Designing a minibinder for a Pseudomonas phage NinX family protein

How can a small protein hold on to a surface where acidic, basic and aromatic side chains lie close together? The strands and loops at this site on a NinX family phage protein from Pseudomonas pose that problem: charged groups that give up water need partners, and tyrosine rings offer both packing surfaces and hydrogen bonds.

Target sequence: MSELVNVETSSLEGRALDWAVAIVEGWTPDRPQDGQLKKNGIIVLAGHHKPDGTKRYSFSPSTSWICGGPLIDKYHFDFTFERLGLVYAYPCDEAGKQVIYIYNDDYRARYGDTHLIAMCRSLVHWKLGEVVTIPAALLEQTP

Starting minibinder, 79 residues: MMRYKIKSKDGKYSGVAKQLKDPREIAAQLFDKNGEFVRARHMRNDDGEKNKEKLAKRVFRKLLRKEGLDLKDFKFEKV

In silico complex, binder last:
Amino acid sequence: MSELVNVETSSLEGRALDWAVAIVEGWTPDRPQDGQLKKNGIIVLAGHHKPDGTKRYSFSPSTSWICGGPLIDKYHFDFTFERLGLVYAYPCDEAGKQVIYIYNDDYRARYGDTHLIAMCRSLVHWKLGEVVTIPAALLEQTP
Amino acid sequence: MMRYKIKSKDGKYSGVAKQLKDPREIAAQLFDKNGEFVRARHMRNDDGEKNKEKLAKRVFRKLLRKEGLDLKDFKFEKV
Repeated sequence: MSELVNVETSSLEGRALDWAVAIVEGWTPDRPQDGQLKKNGIIVLAGHHKPDGTKRYSFSPSTSWICGGPLIDKYHFDFTFERLGLVYAYPCDEAGKQVIYIYNDDYRARYGDTHLIAMCRSLVHWKLGEVVTIPAALLEQTP
Repeated sequence: MMRYKIKSKDGKYSGVAKQLKDPREIAAQLFDKNGEFVRARHMRNDDGEKNKEKLAKRVFRKLLRKEGLDLKDFKFEKV
């Protein structure tokens, strides 16, 4: 039985961030305690997982350009590299105009240590908001 | 809470800058002559600058550079 917890989007990293991106991309929980999701009969594991003899694929857009690169193109991300360890990411429409929630004075921070982390956090923030629900097991990873 | 505005001397653009909930986070927005959103830019106050006018001008310069604009062509005021 999987426990769910609320997490600030700005603090998401690793498997938890990859899980949230998978939810944005239409994957549905299958075995949340294992970080496992499914879509159209395909099963993926959020985060970096080595194959264990099963045919499960990794989904790790926050650390893998193979996973994250297509999302950059899909959402037309504009980036600002401020310095090492600080990247801002802004999704855009097809005309190159940044997608900003126009209500309020509160500009939402869309940043991360790397381009992929910033992009994933920005996407999750845009689609799911400032707080997301994550399987607790994904927050307790051993090396 | 820091809040500053700019308006281009030619009337084509306006902008606003402010500190966010985290006071180290500074953000600015640019709008066109019709008040429609053009783009936003964020930065962090890493060096601990206390002069809010300097911080606002820094983030405005970063914002305007992406559009090929220069802050010297804008009027700057505190809100």

All structures and binding effects here are computed, with none measured. Each variant is made from the working design, the best so far, and compared with it. Mutations always refer to the binder.

1. Q: Binder F37 rests against target Q98 and I100, while binder K62 forms a salt bridge with target E82. Is F37Y/K62M a predicted gain, loss, or wash? A: A large loss, so the starting design stays. No reliable bound arrangement emerges. Methionine cannot keep the salt bridge, and tyrosine's hydroxyl may be hard to accommodate, but their effects cannot be separated.

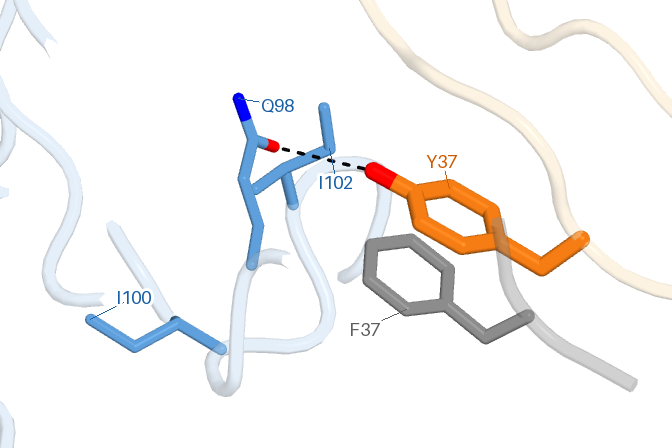
F37Y near target Q98, I100 and I102, with the old side chain gray, the new one orange and target residues blue. Here and below, any dashes link polar atoms that lie close in one sampled model; the text counts only contacts that most of the models share.

2. Q: Binder K18, on strand 2, lies against target D105 and Y107 and hydrogen-bonds to the D105 backbone. In which direction does K18R push predicted binding? A: Nowhere much, and the mutation is not kept. Arginine leans on target Y103 instead. The charge is preserved, and the new contact may roughly repay those given up.

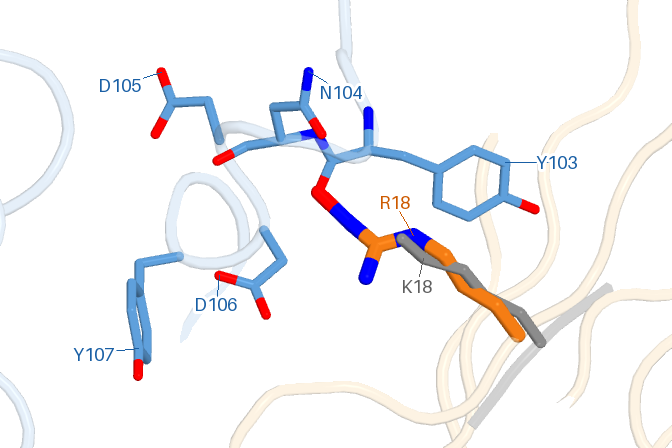
K18R beside target Y103, D105 and Y107.

3. Q: Binder loop residue R3 pairs with target D105, and binder A27, on strand 3, meets target Y107. True or false: R3I/A27D is predicted to outperform the working design. A: False, it underperforms and is set aside. Its placement on the target is uncertain. Losing a salt bridge could be costly, as could pressing a carboxylate against an aromatic ring.

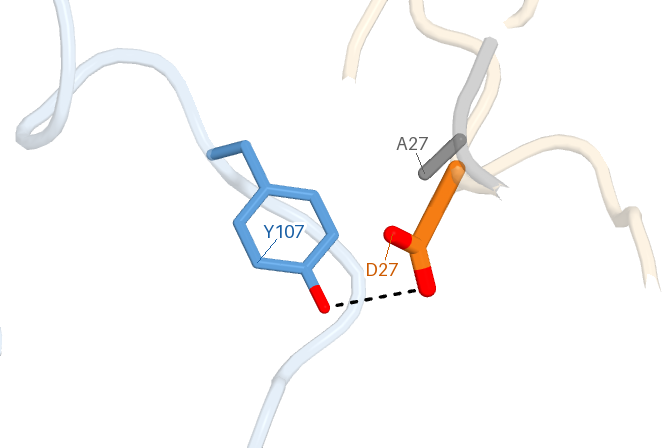
A27D beside target Y107.

4. Q: Binder K66, on helix 1, only grazes target F79. Is the target expected to be bound less tightly after K66R? A: No, more tightly, and this becomes the working design. Arginine forms a salt bridge with target D78, although binder Q29 loses its hydrogen bond to target Y107. The longer side chain and broad guanidinium group probably reach an acid that lysine engages poorly.

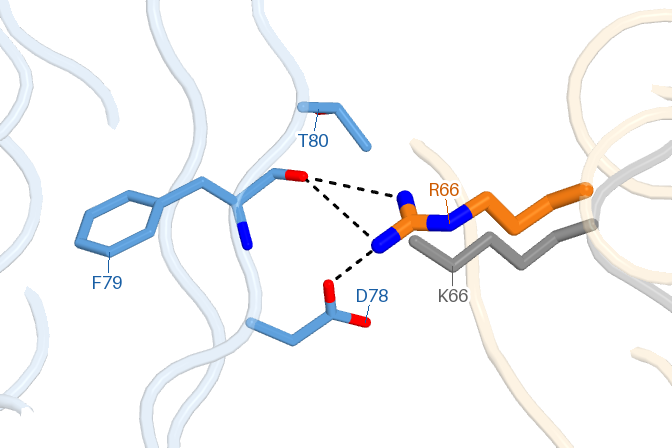
K66R near target D78, F79 and T80.

5. Q: In the new working design, binder loop residue L20 has no consistent target contact. A quick check on L20I: predicted gain, loss, or wash? A: A wash, so leucine stays. Isoleucine finds no lasting partner either. Exchanging similar hydrophobic side chains at a loosely engaged position probably changes little.

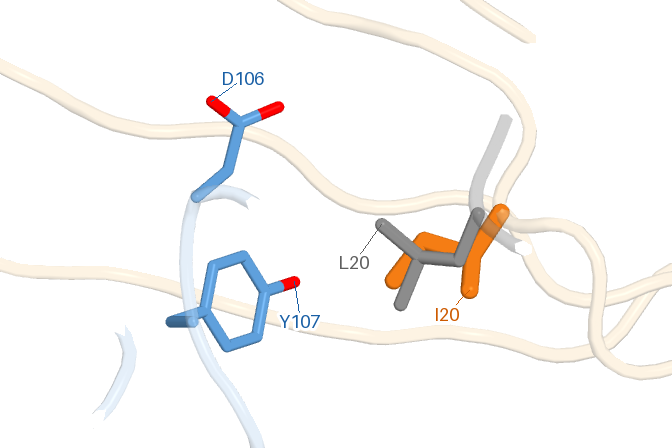
L20I near target D106 and Y107.

6. Q: Binder D46 reaches from a loop to form a salt bridge with target R83. Which way does D46Y move modelled binding? A: Downward, and aspartate is retained. Tyrosine lies against target R83 and L86, but this packing apparently does not make up for the lost charge pair.

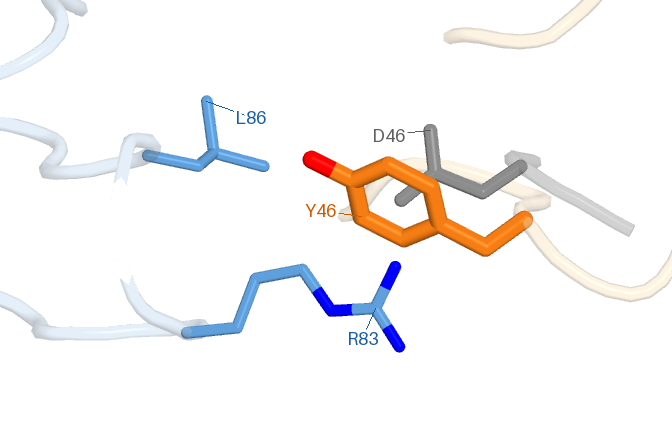
D46Y beside target R83 and L86.

7. Q: Binder E25, on strand 3, just brushes target Y111. True or false: E25A is predicted to bind better than the working design. A: False, it does worse and is dropped. Alanine has no regular contact, and the binder shifts: its H42 now meets target I102, while its F37 leaves target I100. Glutamate may help orient the binder, though its slight direct contact does not explain the loss.

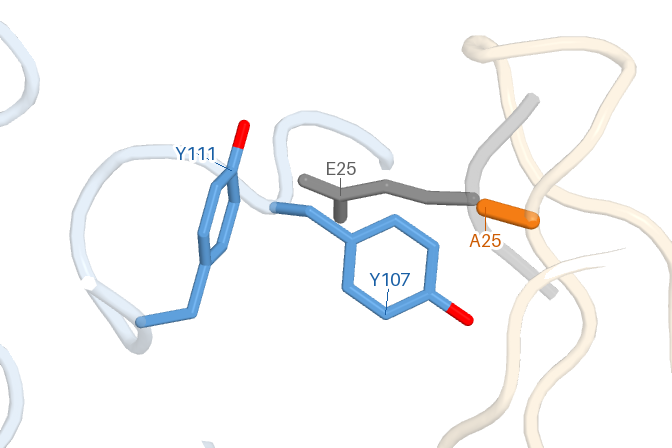
E25A near target Y107 and Y111.

8. Q: Binder R39, on strand 4, makes a salt bridge to target D78. Is the target predicted to be held less tightly after R39N? A: Yes, far less tightly, so arginine stays. The variant has no dependable docking position. Asparagine is short and neutral, and this lone mutation suggests that arginine's charge, reach or both help anchor the interface.

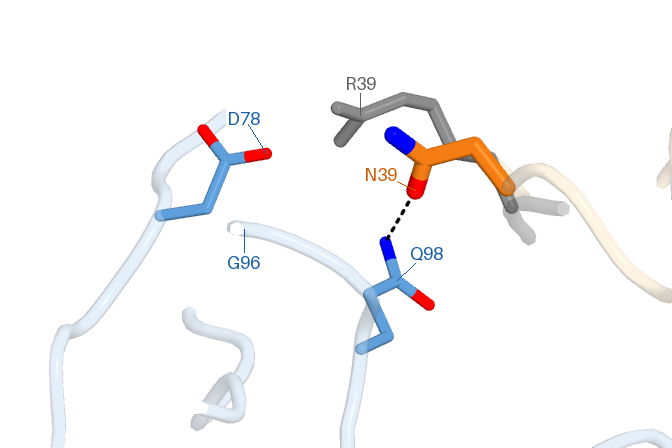
R39N near target D78, G96 and Q98.

9. Q: Binder K18 now pairs with target D106. Binder R41, on strand 4, rests on target T80 and forms a salt bridge with target E82. Does K18V/R41K compute as a gain, loss, or wash? A: A large loss, and neither mutation is kept. The complex is too uncertain to assign contacts. Valine removes a charge, while lysine keeps one with altered reach and shape; either could contribute.

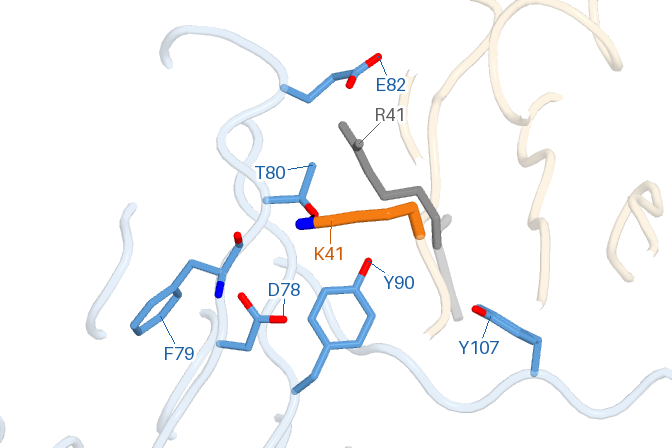
R41K among target T80, E82 and Y90.

10. Q: Binder R41 and K62 both pair with target E82, and R41 also covers target T80. In which direction does R41T/K62Y push predicted binding? A: Steeply downward, leaving the working design unchanged. No convincing complex forms in the prediction. Stripping target E82 of these positive partners is a plausible cause, although the altered shapes may also matter.

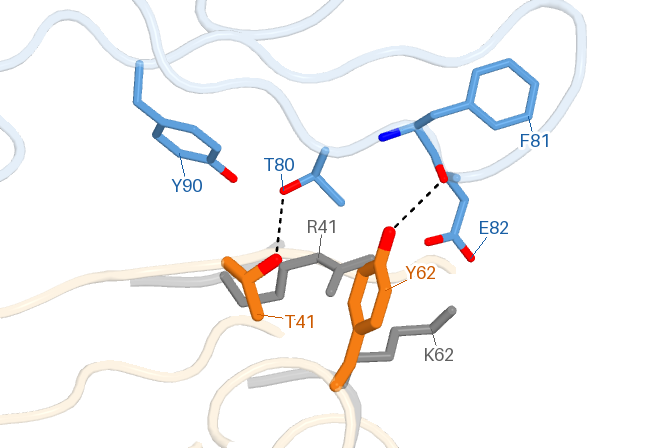
R41T/K62Y near target T80, E82 and Y90.

11. Q: Binder M43, on strand 4, lightly touches target Y88, and binder K62 pairs with target E82. True or false: M43P/K62N is expected to beat the working design. A: False, it falls far behind and is discarded. Where it would sit is unclear. Proline lacks a backbone NH and may distort the strand, while asparagine gives up the salt bridge, so neither can be singled out.

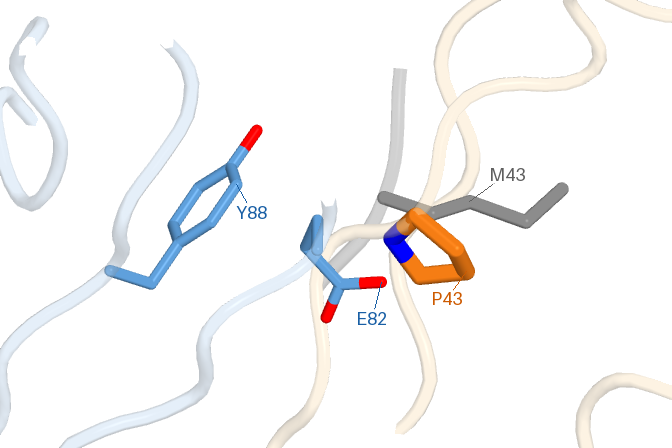
M43P near target E82 and Y88.

12. Q: Binder E25 skims target Y111, and binder R66 forms a salt bridge with target D78. Will modelled binding be weaker after E25L/R66Q? A: Yes, weaker, so both are set aside. Leucine settles against target Y111, glutamine only grazes target T80, and binder R44 gains a backbone hydrogen bond to target Y88. These additions seem insufficient to offset removing the charged side chains.

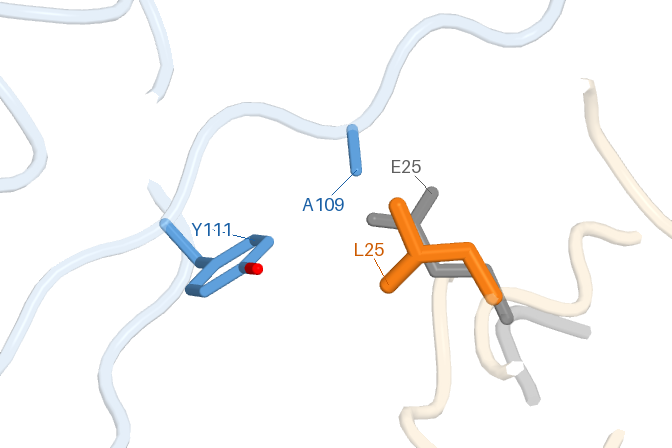
E25L beside target A109 and Y111.

13. Q: Binder R41 still lies over target T80 and pairs with target E82. A quick check on R41Y: predicted gain, loss, or wash? A: A gain, and R41Y joins K66R in the working design. Tyrosine packs against target T80 and E82 and hydrogen-bonds to E82, while binder Q29 regains its hydrogen bond to target Y107. A broad ring with a polar tip apparently serves better than a charge here, perhaps because binder K62 already supplies one.

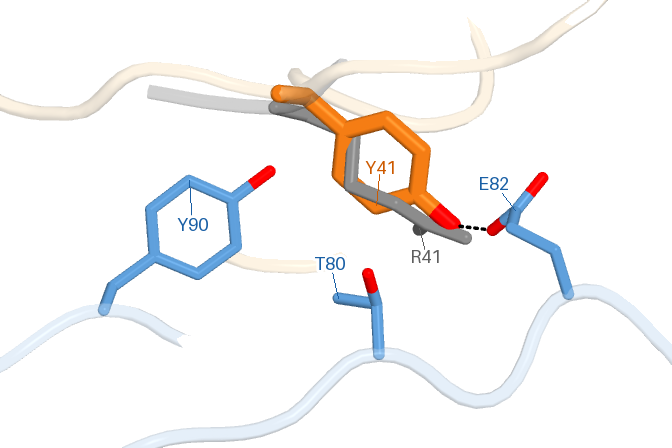
R41Y among target T80, E82 and Y90.

14. Q: Binder Q29, on strand 3, rests on and hydrogen-bonds to target Y107, while binder M43 has only glancing contact with target E82 and Y88. Which way does Q29E/M43I push computed binding? A: Sharply upward, and both mutations enter the working design. Glutamate forms a salt bridge with target R108, and isoleucine makes a backbone hydrogen bond to target Y88. Charge matching may help, as may the preference of β-branched isoleucine for strands, but neither mutation is tested alone.

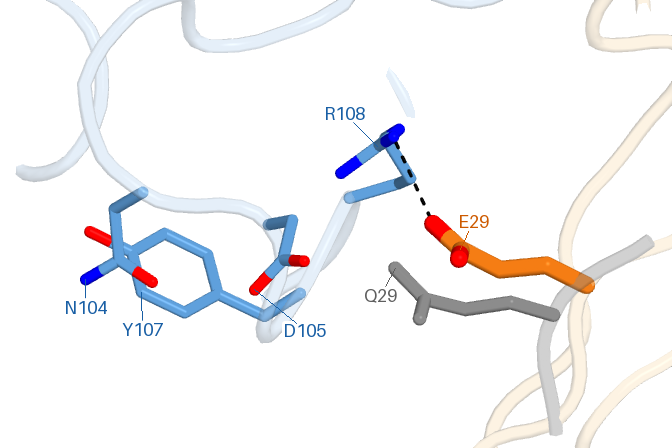
Q29E near target Y107 and R108.

15. Q: Binder E25 now hydrogen-bonds to target Y88, pairs with target R110 and lies against target Y111. Binder A40, on strand 4, makes a backbone hydrogen bond to target Q98 and touches target R108. True or false: E25T/A40V is predicted to outperform the working design. A: False, it does far worse and is dropped. Threonine scarcely reaches target Y88; valine keeps the backbone bond and meets target Y90. Binder H42 gains a hydrogen bond to target Y90 but leaves target Y107. Binder K21 loses its salt bridge to target E130, and binder F37 its backbone bond to target K97. Lost glutamate contacts, added bulk at position 40, or both may unsettle the wider interface.

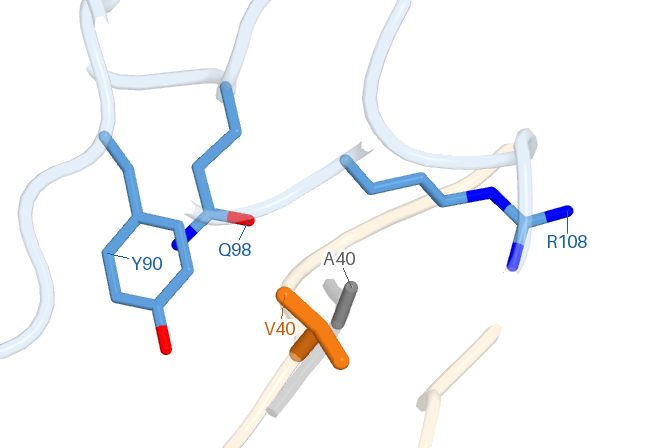
A40V among target Y90, Q98 and R108.

16. Q: Binder H42, on strand 4, nestles among target Y88, Y90, Y107 and A109. Its backbone hydrogen-bonds to Y90, and its side chain to the backbone of target R108. Is the target expected to be bound less tightly after H42F? A: Yes, less tightly, so histidine stays. Phenylalanine preserves the packing and the bond to Y90 but cannot make the bond to R108. That points to a role for histidine's ring nitrogens.

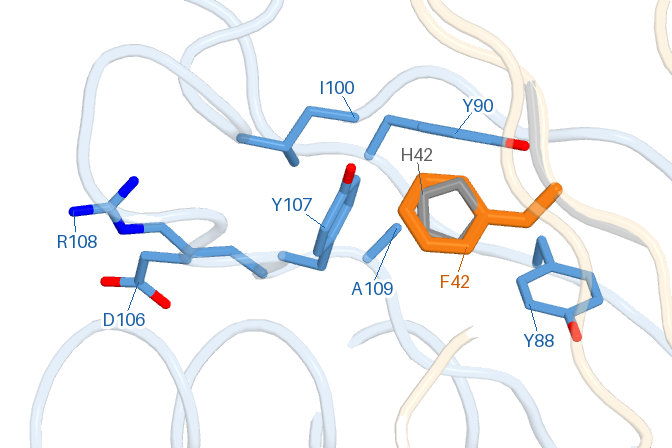
H42F among target Y88, Y90, Y107, R108 and A109.

17. Q: Binder K62 extends from helix 1 to pair with target E82. Is K62R a modelled gain, loss, or wash? A: A loss, and lysine is retained. Arginine keeps the salt bridge, and binder A27 gains contact with target Y107, so the contacts do not account for the decline.

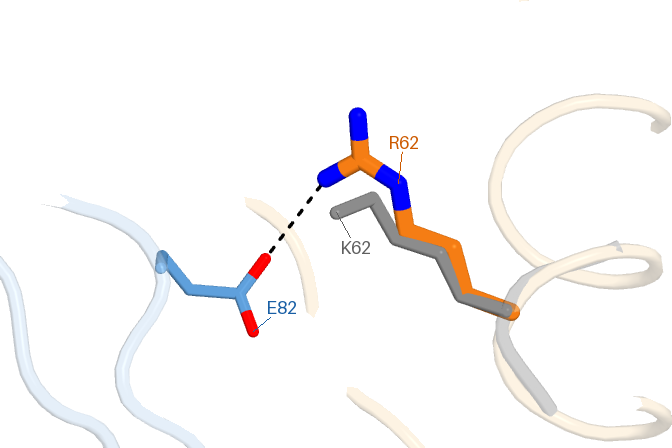
K62R beside target E82.

18. Q: Binder E25 engages target Y88, R110 and Y111, while binder R39 pairs with target D78. In which direction does E25K/R39A push predicted binding? A: Far downward, and the working design stands. No trustworthy binding geometry emerges. Lysine would bring a positive charge toward target R110, and alanine removes the bridge to D78. Both positions suffer when mutated alone, so both may contribute.

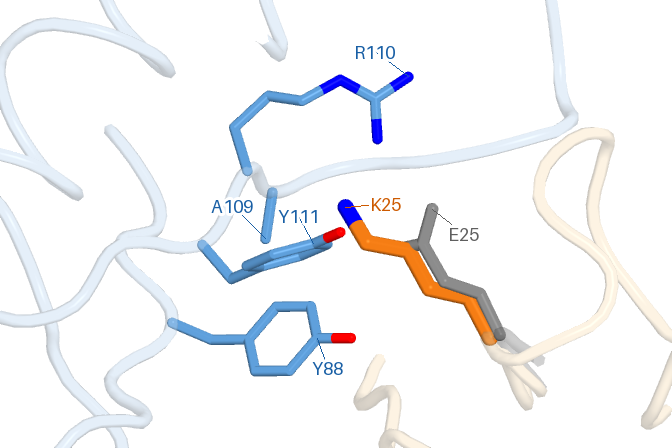
E25K, with the variant laid onto the earlier design's pose, near target Y88, R110 and Y111.

19. Q: Binder D46 still forms its salt bridge with target R83. True or false: D46S is predicted to bind better than the working design. A: False, it underperforms and is not kept. Serine hydrogen-bonds to R83, while binder R44 gains a hydrogen bond to target Y111 and no longer sits close to the like charge of R83. As with D46Y, neutral contacts seem a poor substitute for the negative charge.

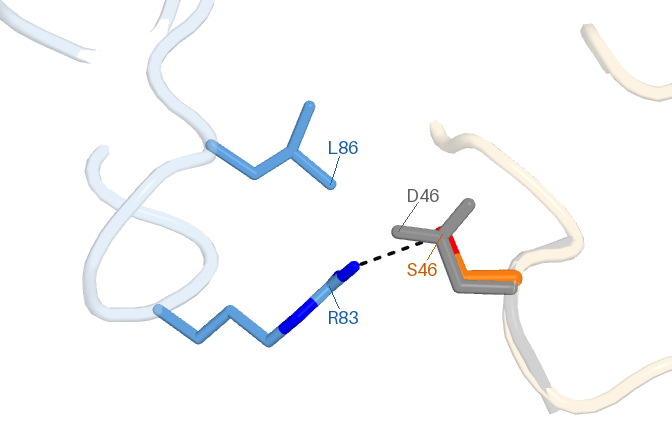
D46S near target R83 and L86.

The best design overall is variant 14, which carries Q29E/R41Y/M43I/K66R. It is predicted to bind far better than the starting design, with a confidently modelled interface.

Final sequence: MMRYKIKSKDGKYSGVAKQLKDPREIAAELFDKNGEFVRAYHIRNDDGEKNKEKLAKRVFRKLLRREGLDLKDFKFEKV

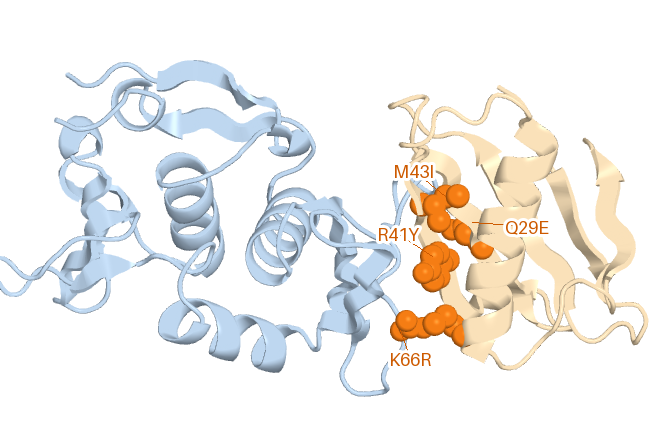
The whole final complex, with the target pale blue, the binder pale orange and side chains that differ from the start as orange spheres.

The predictions favor a binder whose strand 4 makes backbone hydrogen bonds to target K97, Q98, Y90 and Y88. Along that strand they prefer tyrosine at 41, against target T80 and E82, and histidine at 42, which combines packing among the target's tyrosines with a polar bond. Isoleucine at 43 is favored together with glutamate at 29, which faces target R108.

Around this core, they favor matched charges: binder R39 and R66 toward target D78, binder K62 toward target E82, binder D46 toward target R83, and binder E25 toward target R110. They argue against neutral replacements at binder positions 25, 39 and 46, phenylalanine at 42 and arginine at 62. Proline at 43, valine at 40, tyrosine at 37 and aspartate at 27 deserve caution, though each appears only alongside another mutation.